User: Which surface of the target does this antibody cover? The target is a DUF222 domain-containing protein from Nocardia, and the binder is an Fv with a heavy and a light chain.
Target sequence: MAIHVIESLIRSDQTEHCARSVGQGAWVVSWLPGRTVTTEQAVAAVQLAEAVADLTDLARCLSLTPREAIGQAMSDPRPIDTRTPRLESQMRVGSM
Starting heavy and light chains: VH: QVQLVQSGAEVKKTGSSVKVSCKASGYNFNYAFIHWVRQAPGQALEWMGHFFVYFDSTKYNDKFKGRVTLTVDRSMSTAYMELSSLRSEDTAMYYCKTADNLSTYWGQGTMVTVSS VL: DIVMTQSPDSLAVSLGERATINCKSSQSLYDSEEKKSLLTWYQQKPGQPPKLLIYWASTRASGVPDRFSGSGSGTDFTLTISSLQAEDVAVYYCQNDNDDSQTFGQGTKVEIK

Computed backbone of the complex, before any changes:
């Protein structure tokens, strides 16, 4: 019951992008046309495509395209108030 | 510099098993794609299978019908080839081979001699 | 399986003369994405592992002298040594360079005439 996972084909369930071996430790990647890359680069390229798929889902939750989400999240943060509200009163413990 | 260093020569009896090691250095073993190739004396090269370390995936030449088992030890950057149910025709030089960045590297070879 | 067939089985060539080795695959080795045939040539001297000469049918590996050249595409390939040197005495193998199922030619022995 061995899945012939792709001894010369790197793929992911999260993206249609893949990499295929062309011998001598060289690979072609579906989103890097005209480039031949190393094995490490091929793995990274498919992982990056997976990250983009995840980002697309997150951007959708914010009603943004992936490009909009990246652009805005990379901008300088604006200040927001992160302080916890001060409690106005507390039940006294061991009233002195 | 990528380098593959194999274990020493072995003399085995028919019916036994042999396990050849191939220690890799000079590149990131986590991305290694290790092939095993043998060559009987005076004969052509014969591909046995490969191990792709990143995915723990193997592919075998069906000629060997499950007699070959390929494994790795990531902590030692070492690949292993085990051939079971040895026969006299398994007498050969066994090589590991890898490729990286448009180059191919071979181990020095391990002679395995199988006798009755 | 893809069968690789070399010719001739042996070849005697005078120093400085051209040596030509042919290799034929039973199926096309052409890769449409790389636009190259995945055919590799090795040189093997006695007592040594094979040494890479040519990959993708015609691309010389690093450090390989210019006298070695490869040509052909699809199923028919040629290794040429333009001016044979004494150190070129070896056995030459072609290989189907498919990482999932590699096959080798039977080899061509090159000797000095």
């Amino acid at each position: 019951m061995a899945i012939h996972v792709i001894e010369s084909l790197i793929r992911s369930d999260q993206t249609e992008h893949c990499a295929r071996s062309v011998g001598q430790g060289a690979w072609v990647v579906s989103w890097l046309p005209g480039r031949t890359v190393t094995t490490e680069q091929a793995v990274a390229a498919v992982q990056l495509a997976e990250a983009v798929a995840d980002l697309t889902d997150l951007a959708r939750c914010l009603s943004l395209t992936p490009r909009e989400a990246i652009g805005q999240a990379m901008s300088d943060p604006r200040p927001i108030d992160t302080r916890t509200p001060r409690l106005e009163s507390q039940m006294r413990v061991g009233s002195m | 510099q990528v380098q593959l260093v194999q274990s020493g020569a072995e003399v085995k009896k028919t019916g036994s098993s042999v396990k050849v090691s191939c220690k890799a250095s000079g590149y990131n073993f986590n991305y290694a794609f290790i092939h095993w190739v043998r060559q009987a004396p005076g004969q052509a090269l014969e591909w046995m299978g490969h191990f792709f370390v990143y995915f723990d995936s193997t592919k075998y030449n069906d000629k060997f019908k499950g007699r070959v088992t390929l494994t790795v030890d990531r902590s030692m950057s070492t690949a292993y080839m085990e051939l079971s149910s040895l026969r006299s025709e398994d007498t050969a030089m066994y090589y590991c081979k890898t490729a990286d960045n448009l180059s191919t590297y071979w181990g020095q070879g391990t002679m395995v001699t199988v006798s009755s | 399986d893809i069968v690789m067939t070399q010719s001739p089985d042996s070849l005697a060539v005078s120093l400085g003369e051209r040596a030509t080795i042919n290799c034929k695959s039973s199926q096309s080795l052409y890769d449409s994405e790389e636009k190259k045939s995945l055919l590799t040539w090795y040189q093997q001297k006695p007592g040594q592992p094979p040494k890479l000469l040519i990959y993708w049918a015609s691309t010389r590996a690093s450090g390989v002298p210019d006298r070695f050249s490869g040509s052909g595409s699809g199923t028919d390939f040629t290794l040429t040594i333009s001016s044979l040197q004494a150190e070129d005495v070896a056995v030459y193998y072609c290989q189907n360079d498919n990482d999932d199922s590699q096959t080798f030619g039977q080899g061509t022995k090159v000797e000095i005439k």

Reply: The surface combines strands, a helix and the loops between them. The strands offer target residues His4, Val5, Ile10, Arg20 to Gly23 and Ala26 to Val28. The helix adds Thr39, Glu40, Val43 and Gln47, and the loops include Ile3, Glu7, Ser8, Gln24 and Thr38. So there is a greasy area around Val5, Ile10, Trp27 and Val43, and a more polar one around Glu7, Ser8, Arg20 and Gln24.

In the starting model, heavy Tyr31, Phe52, Tyr54 and Phe55 lie over the greasy area and the helix. The heavy CDR-H3 meets target Gln24, while the light chain covers Arg20 to Gln24 and reaches Glu7 and Ser8. Residues are numbered sequentially along each chain. Every structure here, and every gain, loss or lack of change, is a computed estimate, not a measurement.

User: Take heavy Ser57Val in CDR-H2 together with heavy Ala99Asn in CDR-H3. How does that mutant compare with the start?

Reply: It ranks higher, and becomes the current lead. Heavy Ser57 only grazes target Val5, whereas Val57 rests firmly against it. At position 99, both alanine and asparagine touch target Gln24. A plausible reason is that a nonpolar side chain suits nonpolar Val5 better than a serine does, but the two swaps arrive together and can't be credited separately. The gain also comes despite some losses, including the hydrogen bond from light Asp99 to target Ser21.

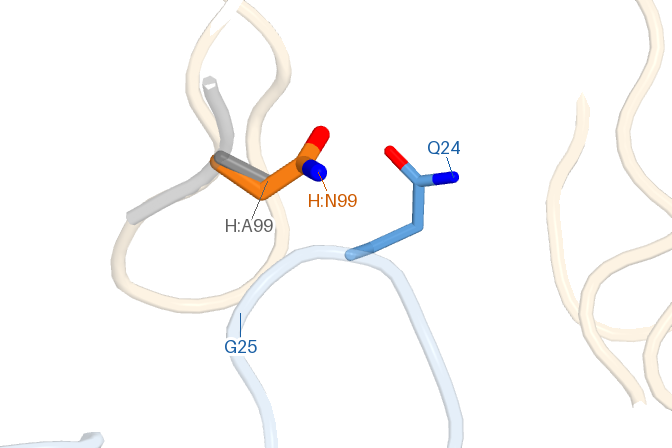
Heavy Ala99Asn near target Gln24 and Gly25, with the old side chain in gray, the new one in orange and the target's residues in blue. These views use one predicted model apiece and draw its polar contacts as dashes; the text follows the consensus of the predictions, so the two can differ.

User: Now put heavy Val57Asp and heavy Asn99Gly into the current lead. What happens?

Reply: Predicted affinity decreases, so the lead stays as it is. Asp57 still sits against target Val5, but it now brings a negative charge to a nonpolar neighbor. Gly99 has no side chain to offer and merely skims target Gln24 and Gly25. Light Tyr55 loses its contact with Gln24 as well. Either swap could be responsible; the mismatch of charge and grease at position 57 is one likely contributor.

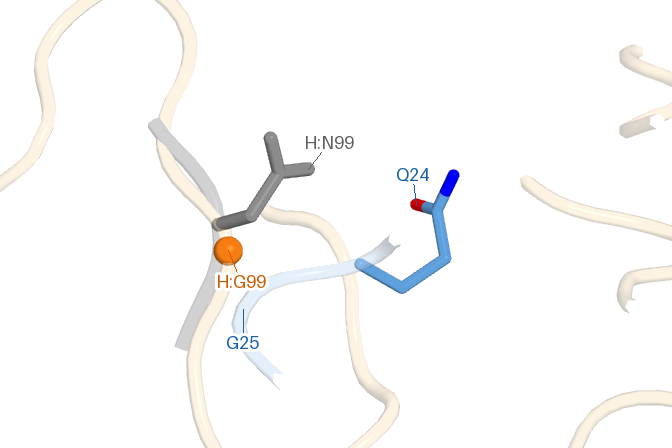
Heavy Asn99Gly beside target Gln24 and Gly25.

User: What about heavy Phe52Val in CDR-H2 with light Asp97Thr in CDR-L3?

Reply: This mutant is computed to be strongly unfavorable, and it is set aside. In the lead, heavy Phe52 covers target Val5, Trp27 and Thr39, while light Asp97 touches Gly23 and hydrogen-bonds to Gln24. The model can't place the mutant reliably, so its new contacts can't be read. Valine is smaller than phenylalanine and not aromatic, which may leave Trp27 poorly covered, but losing Asp97 could matter just as much.

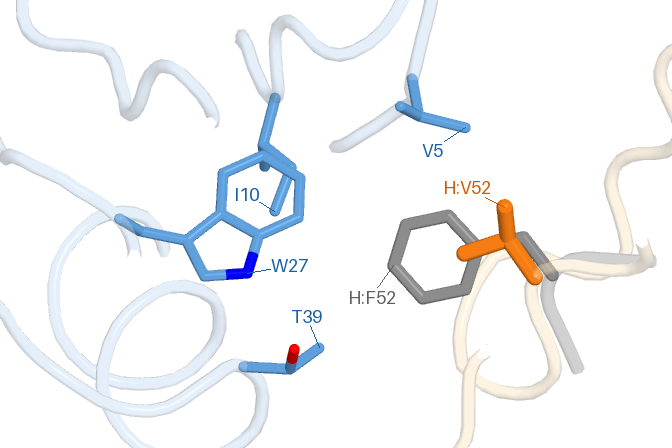
Heavy Phe52Val laid onto the earlier design's pose, near target Val5, Ile10, Trp27 and Thr39.

User: Try heavy Asp100Glu in CDR-H3 and light Asp31Lys in CDR-L1. The second reverses a charge.

Reply: The modelled interaction gets much stronger, and this mutant is the new current lead. The contacts don't explain why. Light Asp31 forms a salt bridge with target Arg20, and Lys31 gives it up without finding any steady partner. Light Glu33 loses its own salt bridge to Arg20 too. In partial exchange, light Glu34 now lies against Arg20 and Val22, and light Lys36 against Val22. Heavy residue 100 grazes target Gln24 and Gly25 before and after. The lesson is narrow: the Asp31 salt bridge is not essential in these predictions, and the source of the gain stays open.

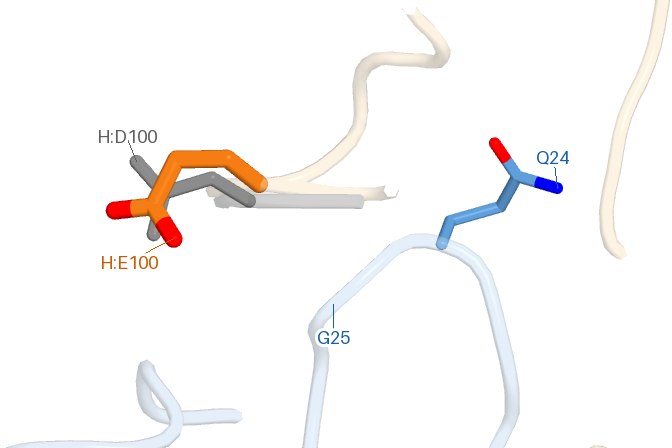
Heavy Asp100Glu near target Gln24 and Gly25.

User: Next, two neighbors in CDR-L3: light Asp99Ser and light Asp100Arg.

Reply: The pair is predicted to be highly deleterious, so the lead holds. Light Asp99 gives up its hydrogen bond to target Ser21, and Ser99 only skims Glu7 and Ser8. Light Asp100 had hydrogen bonds to both the side chain and the backbone of target Ser8; Arg100 has neither and keeps only Glu7. An arginine might look attractive beside a glutamate, yet opposite charge doesn't rescue this mutant. Lost polar contacts are a reasonable explanation, shared between the two positions.

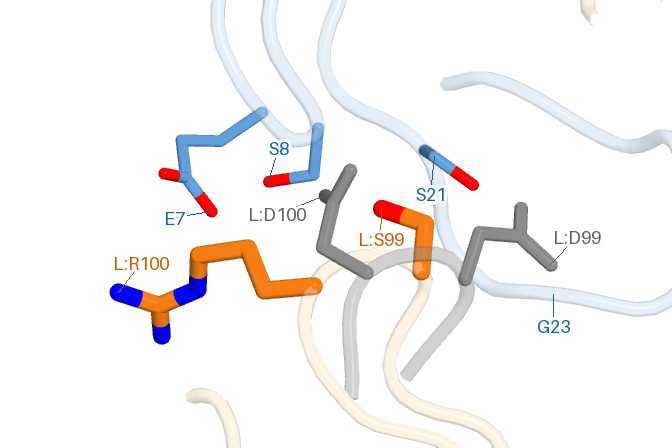
Light Asp99Ser and Asp100Arg, with target Glu7, Ser8, Ser21 and Gly23.

User: How does heavy Ser103Arg in CDR-H3 fare alongside light Lys36Ile in CDR-L1?

Reply: The mutant is predicted to be neutral, and the lead is kept. Heavy residue 103 brushes target Gln24 as either serine or arginine. Light residue 36 rests on target Val22 as either lysine or isoleucine. With both main contacts preserved, little change is unsurprising, although two opposing effects could also cancel.

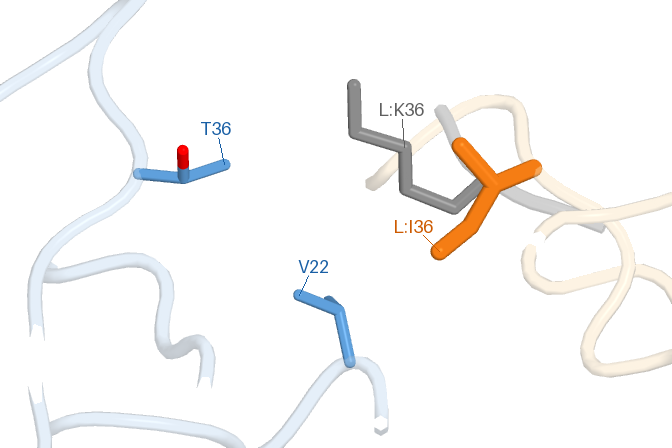
Light Lys36Ile close to target Val22 and Thr36.

User: Consider heavy Phe55Arg in CDR-H2 with light Leu38Trp in CDR-L1.

Reply: Predicted affinity drops sharply, and the lead survives unchanged. Heavy Phe55 nestles among target Ile3, His4, Val5, Ile10 and Val43; Arg55 has no lasting contact there. Light Trp38 actually spreads wider than leucine, touching Ser21 and Gly23 as well as Val22. The whole pose shifts, and heavy Val57 comes away from target Val5. A charged arginine is probably a poor replacement in such a nonpolar setting, though the tryptophan may also contribute to the shift.

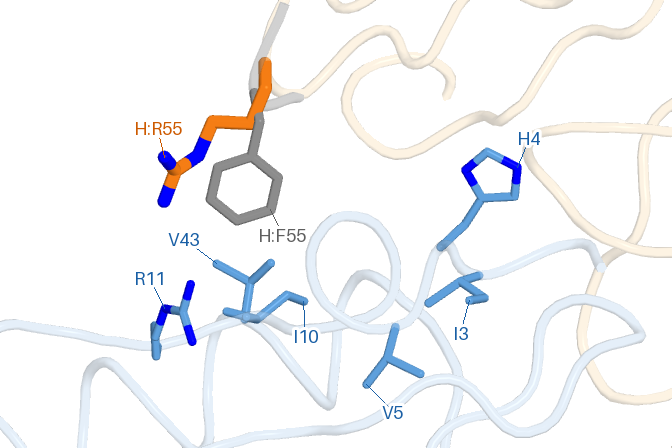
Heavy Phe55Arg with target Ile3, His4, Val5, Ile10, Arg11 and Val43.

User: And heavy Asn101Asp in CDR-H3 with light Thr40Ala in CDR-L1?

Reply: There is essentially no predicted change, so nothing is carried forward. Heavy Asn101 touches target Thr38, and Asp101 loses that contact. Light residue 40 grazes target Gln24 with either side chain. The Asn101 contact probably contributes little on its own, since its loss comes at no visible net cost.

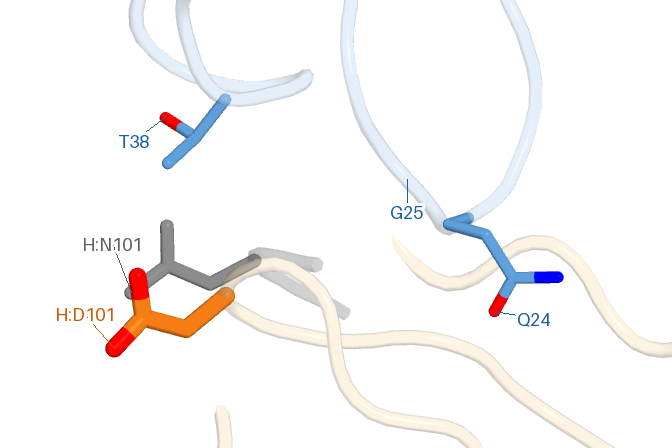
Heavy Asn101Asp near target Gln24, Gly25 and Thr38.

User: What does heavy Tyr31Ile in CDR-H1 do when paired with heavy Ser103Asn in CDR-H3?

Reply: It ranks far lower than the current lead, which remains in place. Heavy Tyr31 lies on the target helix at Thr39, Glu40 and Val43. Ile31 keeps the first two but loses Val43. Heavy residue 103 still only brushes Gln24, and that position accepted arginine in an earlier neutral pair. Tyr31 is therefore the likelier source of the loss, perhaps because isoleucine is smaller and lacks an aromatic ring.

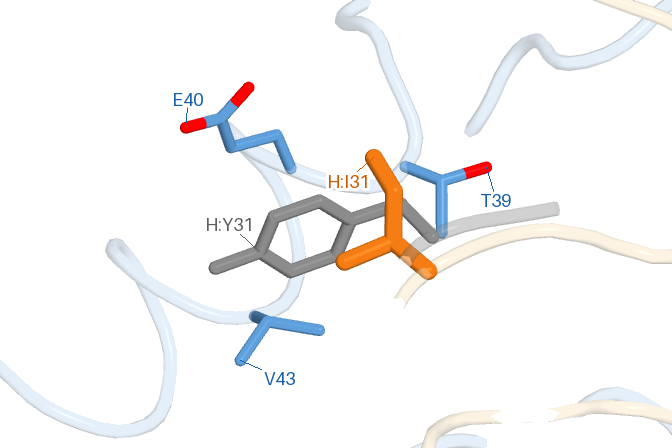
Heavy Tyr31Ile over target Thr39, Glu40 and Val43.

User: Return to heavy position 55, now with Phe55Gly, plus light Thr40Tyr.

Reply: The modelled interaction gets weaker, and the lead is retained. Gly55 just grazes target Ile3, so most of phenylalanine's nonpolar contact is gone. Heavy Phe52 also lets go of target Trp27 and Thr39. Light Tyr40, by contrast, gains a hydrogen bond to the backbone of Val22 and touches Gly23 and Gln24. Those additions don't make up the difference, and the missing bulk at position 55 is a likely reason.

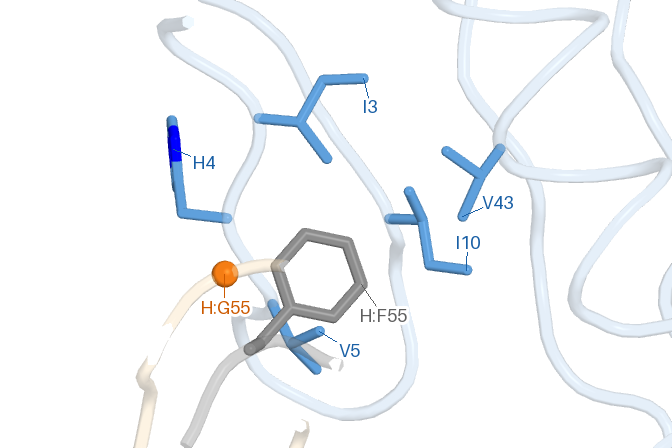
Heavy Phe55Gly with target Ile3, His4, Val5, Ile10 and Val43.

User: Does a closer relative behave differently? Try heavy Phe55Tyr with light Tyr55Trp, which is a framework position.

Reply: This mutant is computed to be highly unfavorable, so it goes no further. Heavy Tyr55 still touches target Ile3, Val5, Ile10 and Val43, losing only His4. Light Trp55 keeps Gln24 and adds Ala26. Contacts this similar don't account for so large a drop. Tyrosine's added polar hydroxyl may sit badly among nonpolar residues, but the light-chain swap could equally be at fault.

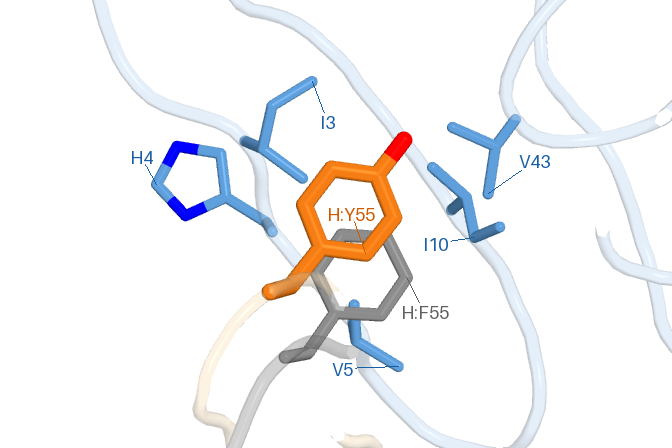
Heavy Phe55Tyr among target Ile3, His4, Val5, Ile10 and Val43.

User: What if heavy Asn99 becomes leucine and light Asp100 becomes glutamate?

Reply: The pair is predicted to be deleterious, and the lead stands. Heavy Leu99 still rests on target Gln24, though it replaces a polar side chain with a greasy one. Light Glu100 keeps the charge of aspartate but is longer; it stays near target Glu7 and loses every contact with Ser8, including both hydrogen bonds. Remaining close to like-charged Glu7 without those bonds may be costly, but Leu99 can't be cleared.

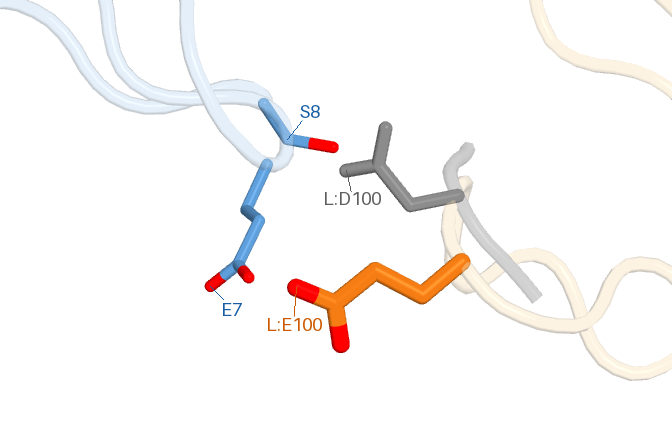
Light Asp100Glu beside target Glu7 and Ser8.

User: Try a larger aromatic at heavy 52: Phe52Trp, together with heavy Glu100Val.

Reply: Predicted affinity falls steeply, leaving the lead as it was. The listed contacts offer no explanation: Trp52 touches the same target Val5, Trp27 and Thr39, and Val100 skims Gln24 and Gly25 just as Glu100 did. Tryptophan's extra size may fit less well, or the loss of Glu100's charge may matter. This mutant can't tell them apart.

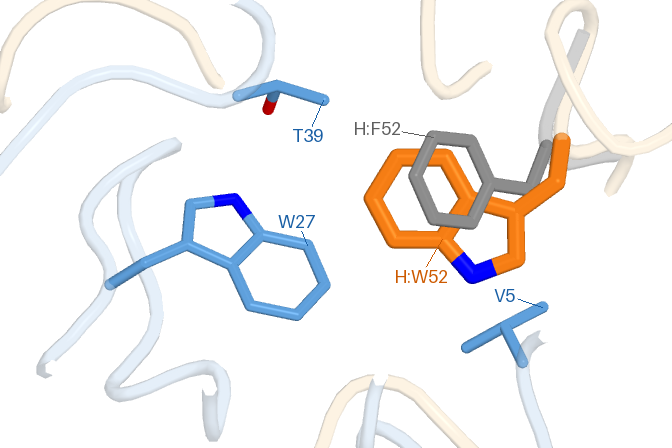
Heavy Phe52Trp against target Val5, Trp27 and Thr39.

User: How about two polar replacements, heavy Phe33Ser in CDR-H1 and heavy Phe55Asn in CDR-H2?

Reply: The modelled interaction becomes much weaker, and neither swap is kept. Heavy Phe33 only grazes target Ser8 and Trp27, and Ser33 reaches neither steadily. Asn55 holds on to Val5 but loses Ile3, His4, Ile10 and Val43. Heavy Val57 also loses its contact with Val5. Placing small polar groups where aromatic ones faced a largely greasy surface is a sensible, if shared, explanation.

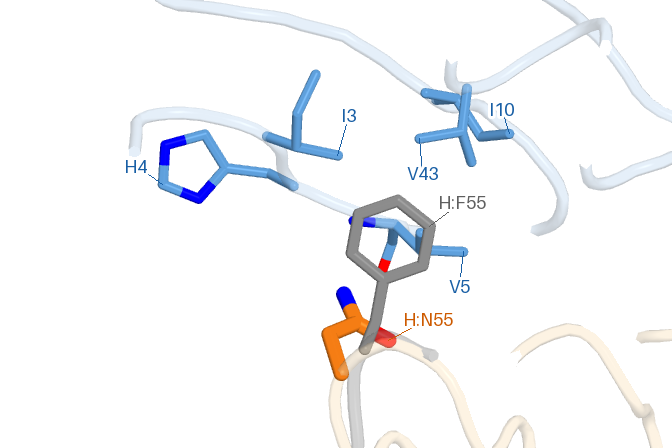
Heavy Phe55Asn with target Ile3, His4, Val5, Ile10 and Val43.

User: Next come heavy Asn99Gln and light Asp99Tyr.

Reply: The outcome is level with the current lead, so the lead doesn't change. Heavy Gln99 stays on target Gln24, as another polar amide. Light Tyr99 trades aspartate's hydrogen bond to Ser21 for contacts with Val5, Ser8 and Ser21. Light Asp100 loses its hydrogen bonds to Ser8 here, yet the total holds steady. Tyrosine's broader contact may compensate for the lost polar ones.

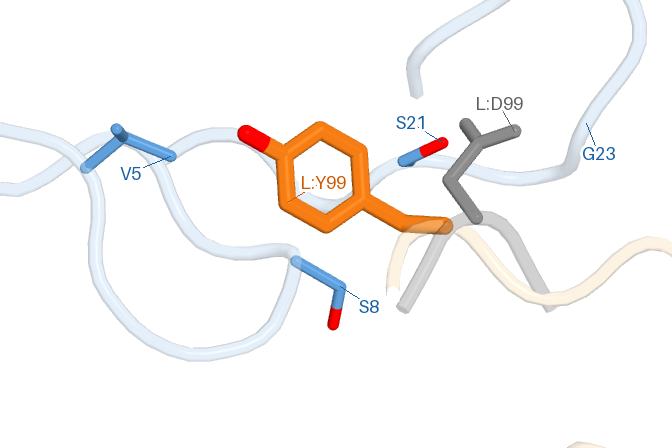
Light Asp99Tyr near target Val5, Ser8, Ser21 and Gly23.

User: What follows from light Glu34Asp and light Thr40Ile, both in CDR-L1?

Reply: It ranks lower, and the lead remains. Light Asp34 forms a salt bridge with target Arg20 and still touches Val22, but no longer meets Val28. Light Ile40 rests more fully on Gln24. So even an added salt bridge doesn't bring a net gain. The shorter aspartate may cover less of the surface than glutamate, although Ile40 could also be the problem.

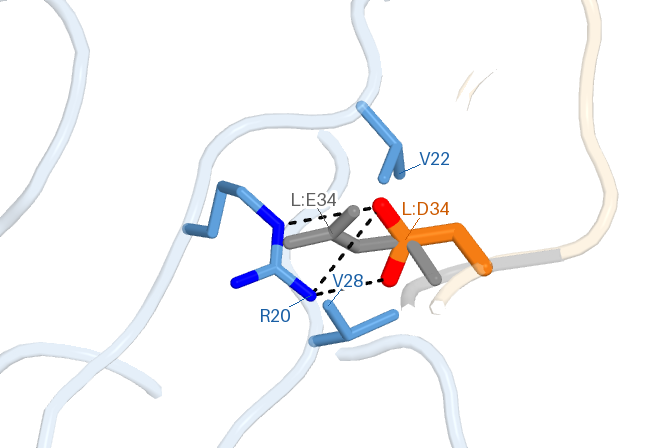
Light Glu34Asp near target Arg20, Val22 and Val28.

User: Now heavy Asn99Lys with heavy Ser103Pro, both in CDR-H3.

Reply: This one is predicted to be strongly deleterious, and the lead is untouched. Heavy Lys99 only skims target Gly23, Gln24 and Gly25, where Asn99 made a firmer contact with Gln24. Pro103 brushes Gln24 much as serine did, and the backbone of heavy Thr104 gains a hydrogen bond to Gln24. Lysine's charge has no opposite partner among the residues it touches, which may count against it; the proline may also disturb the loop.

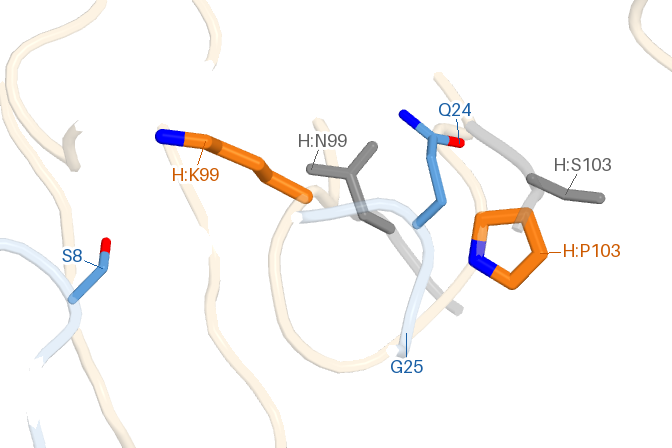
Heavy Asn99Lys and Ser103Pro, with the old binder laid onto the new pose, near target Ser8, Gln24 and Gly25.

User: And light Glu34Asp again, this time with light Asp100Gly?

Reply: Predicted affinity decreases by a large margin, so the lead is still the design to beat. Light Asp34 now touches only target Val22, without the salt bridge to Arg20 seen in the previous Glu34Asp mutant. Light Gly100 grazes Ser8 and, having no side chain, can't make aspartate's hydrogen bonds. That loss probably contributes, but both positions change at once.

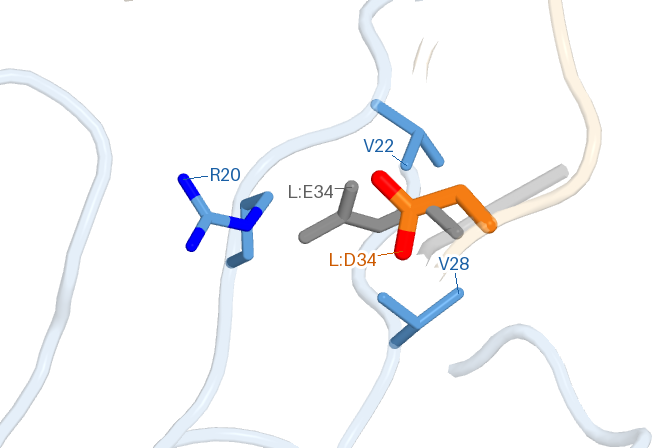
Light Glu34Asp with target Arg20, Val22 and Val28.

User: Which design comes out on top, and what does it carry?

Reply: The best design has heavy Ser57Val, Ala99Asn and Asp100Glu, plus light Asp31Lys. It ranks far higher than the start, though the model is only moderately confident of its interface.
Final heavy and light chains: VH: QVQLVQSGAEVKKTGSSVKVSCKASGYNFNYAFIHWVRQAPGQALEWMGHFFVYFDVTKYNDKFKGRVTLTVDRSMSTAYMELSSLRSEDTAMYYCKTNENLSTYWGQGTMVTVSS VL: DIVMTQSPDSLAVSLGERATINCKSSQSLYKSEEKKSLLTWYQQKPGQPPKLLIYWASTRASGVPDRFSGSGSGTDFTLTISSLQAEDVAVYYCQNDNDDSQTFGQGTKVEIK

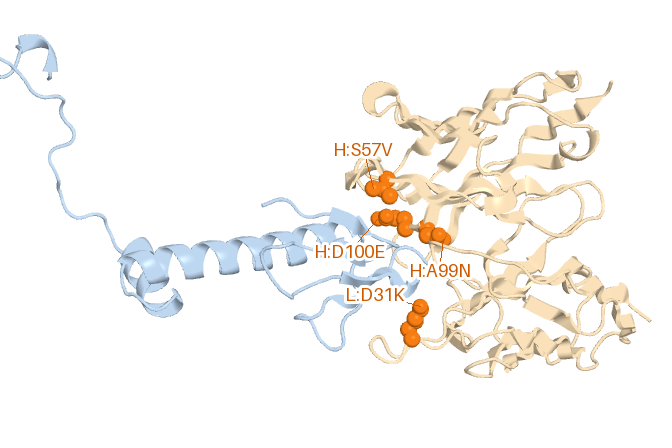
The whole final complex, with the target in pale blue, the binder in pale orange and the side chains that differ from the start as orange spheres.

User: So what does this target want from a binder?

Reply: The predictions favor aromatic side chains from the heavy chain over the greasy area and helix. Phe55 is the most thoroughly probed: arginine, glycine, tyrosine and asparagine all accompany a decline. Phe52 outranks both valine and tryptophan, and Tyr31 outranks isoleucine. All of these were tested in pairs, so the pattern is stronger than any single case. At heavy 57, nonpolar valine is favored against target Val5, and a negative charge there is best avoided.

Near target Gln24, heavy position 99 seems to favor a polar amide. Asparagine is in the best design and glutamine appears tolerated, while glycine, leucine and lysine come with losses. On the light chain, keep Asp100 near Ser8: arginine, glutamate and glycine all coincide with declines. Its hydrogen bonds may not be indispensable, since the Asp99Tyr mutant loses them without a net penalty. Glu34 is also the safer choice over aspartate, and Asp97 is worth keeping, on thinner evidence.

Heavy 101 and 103 and light 36, 40 and 99 look more permissive, but only for some replacements. Finally, don't judge a swap by its contacts alone: the largest predicted gain includes the loss of a salt bridge, and some of the steepest predicted declines leave the contacts almost intact.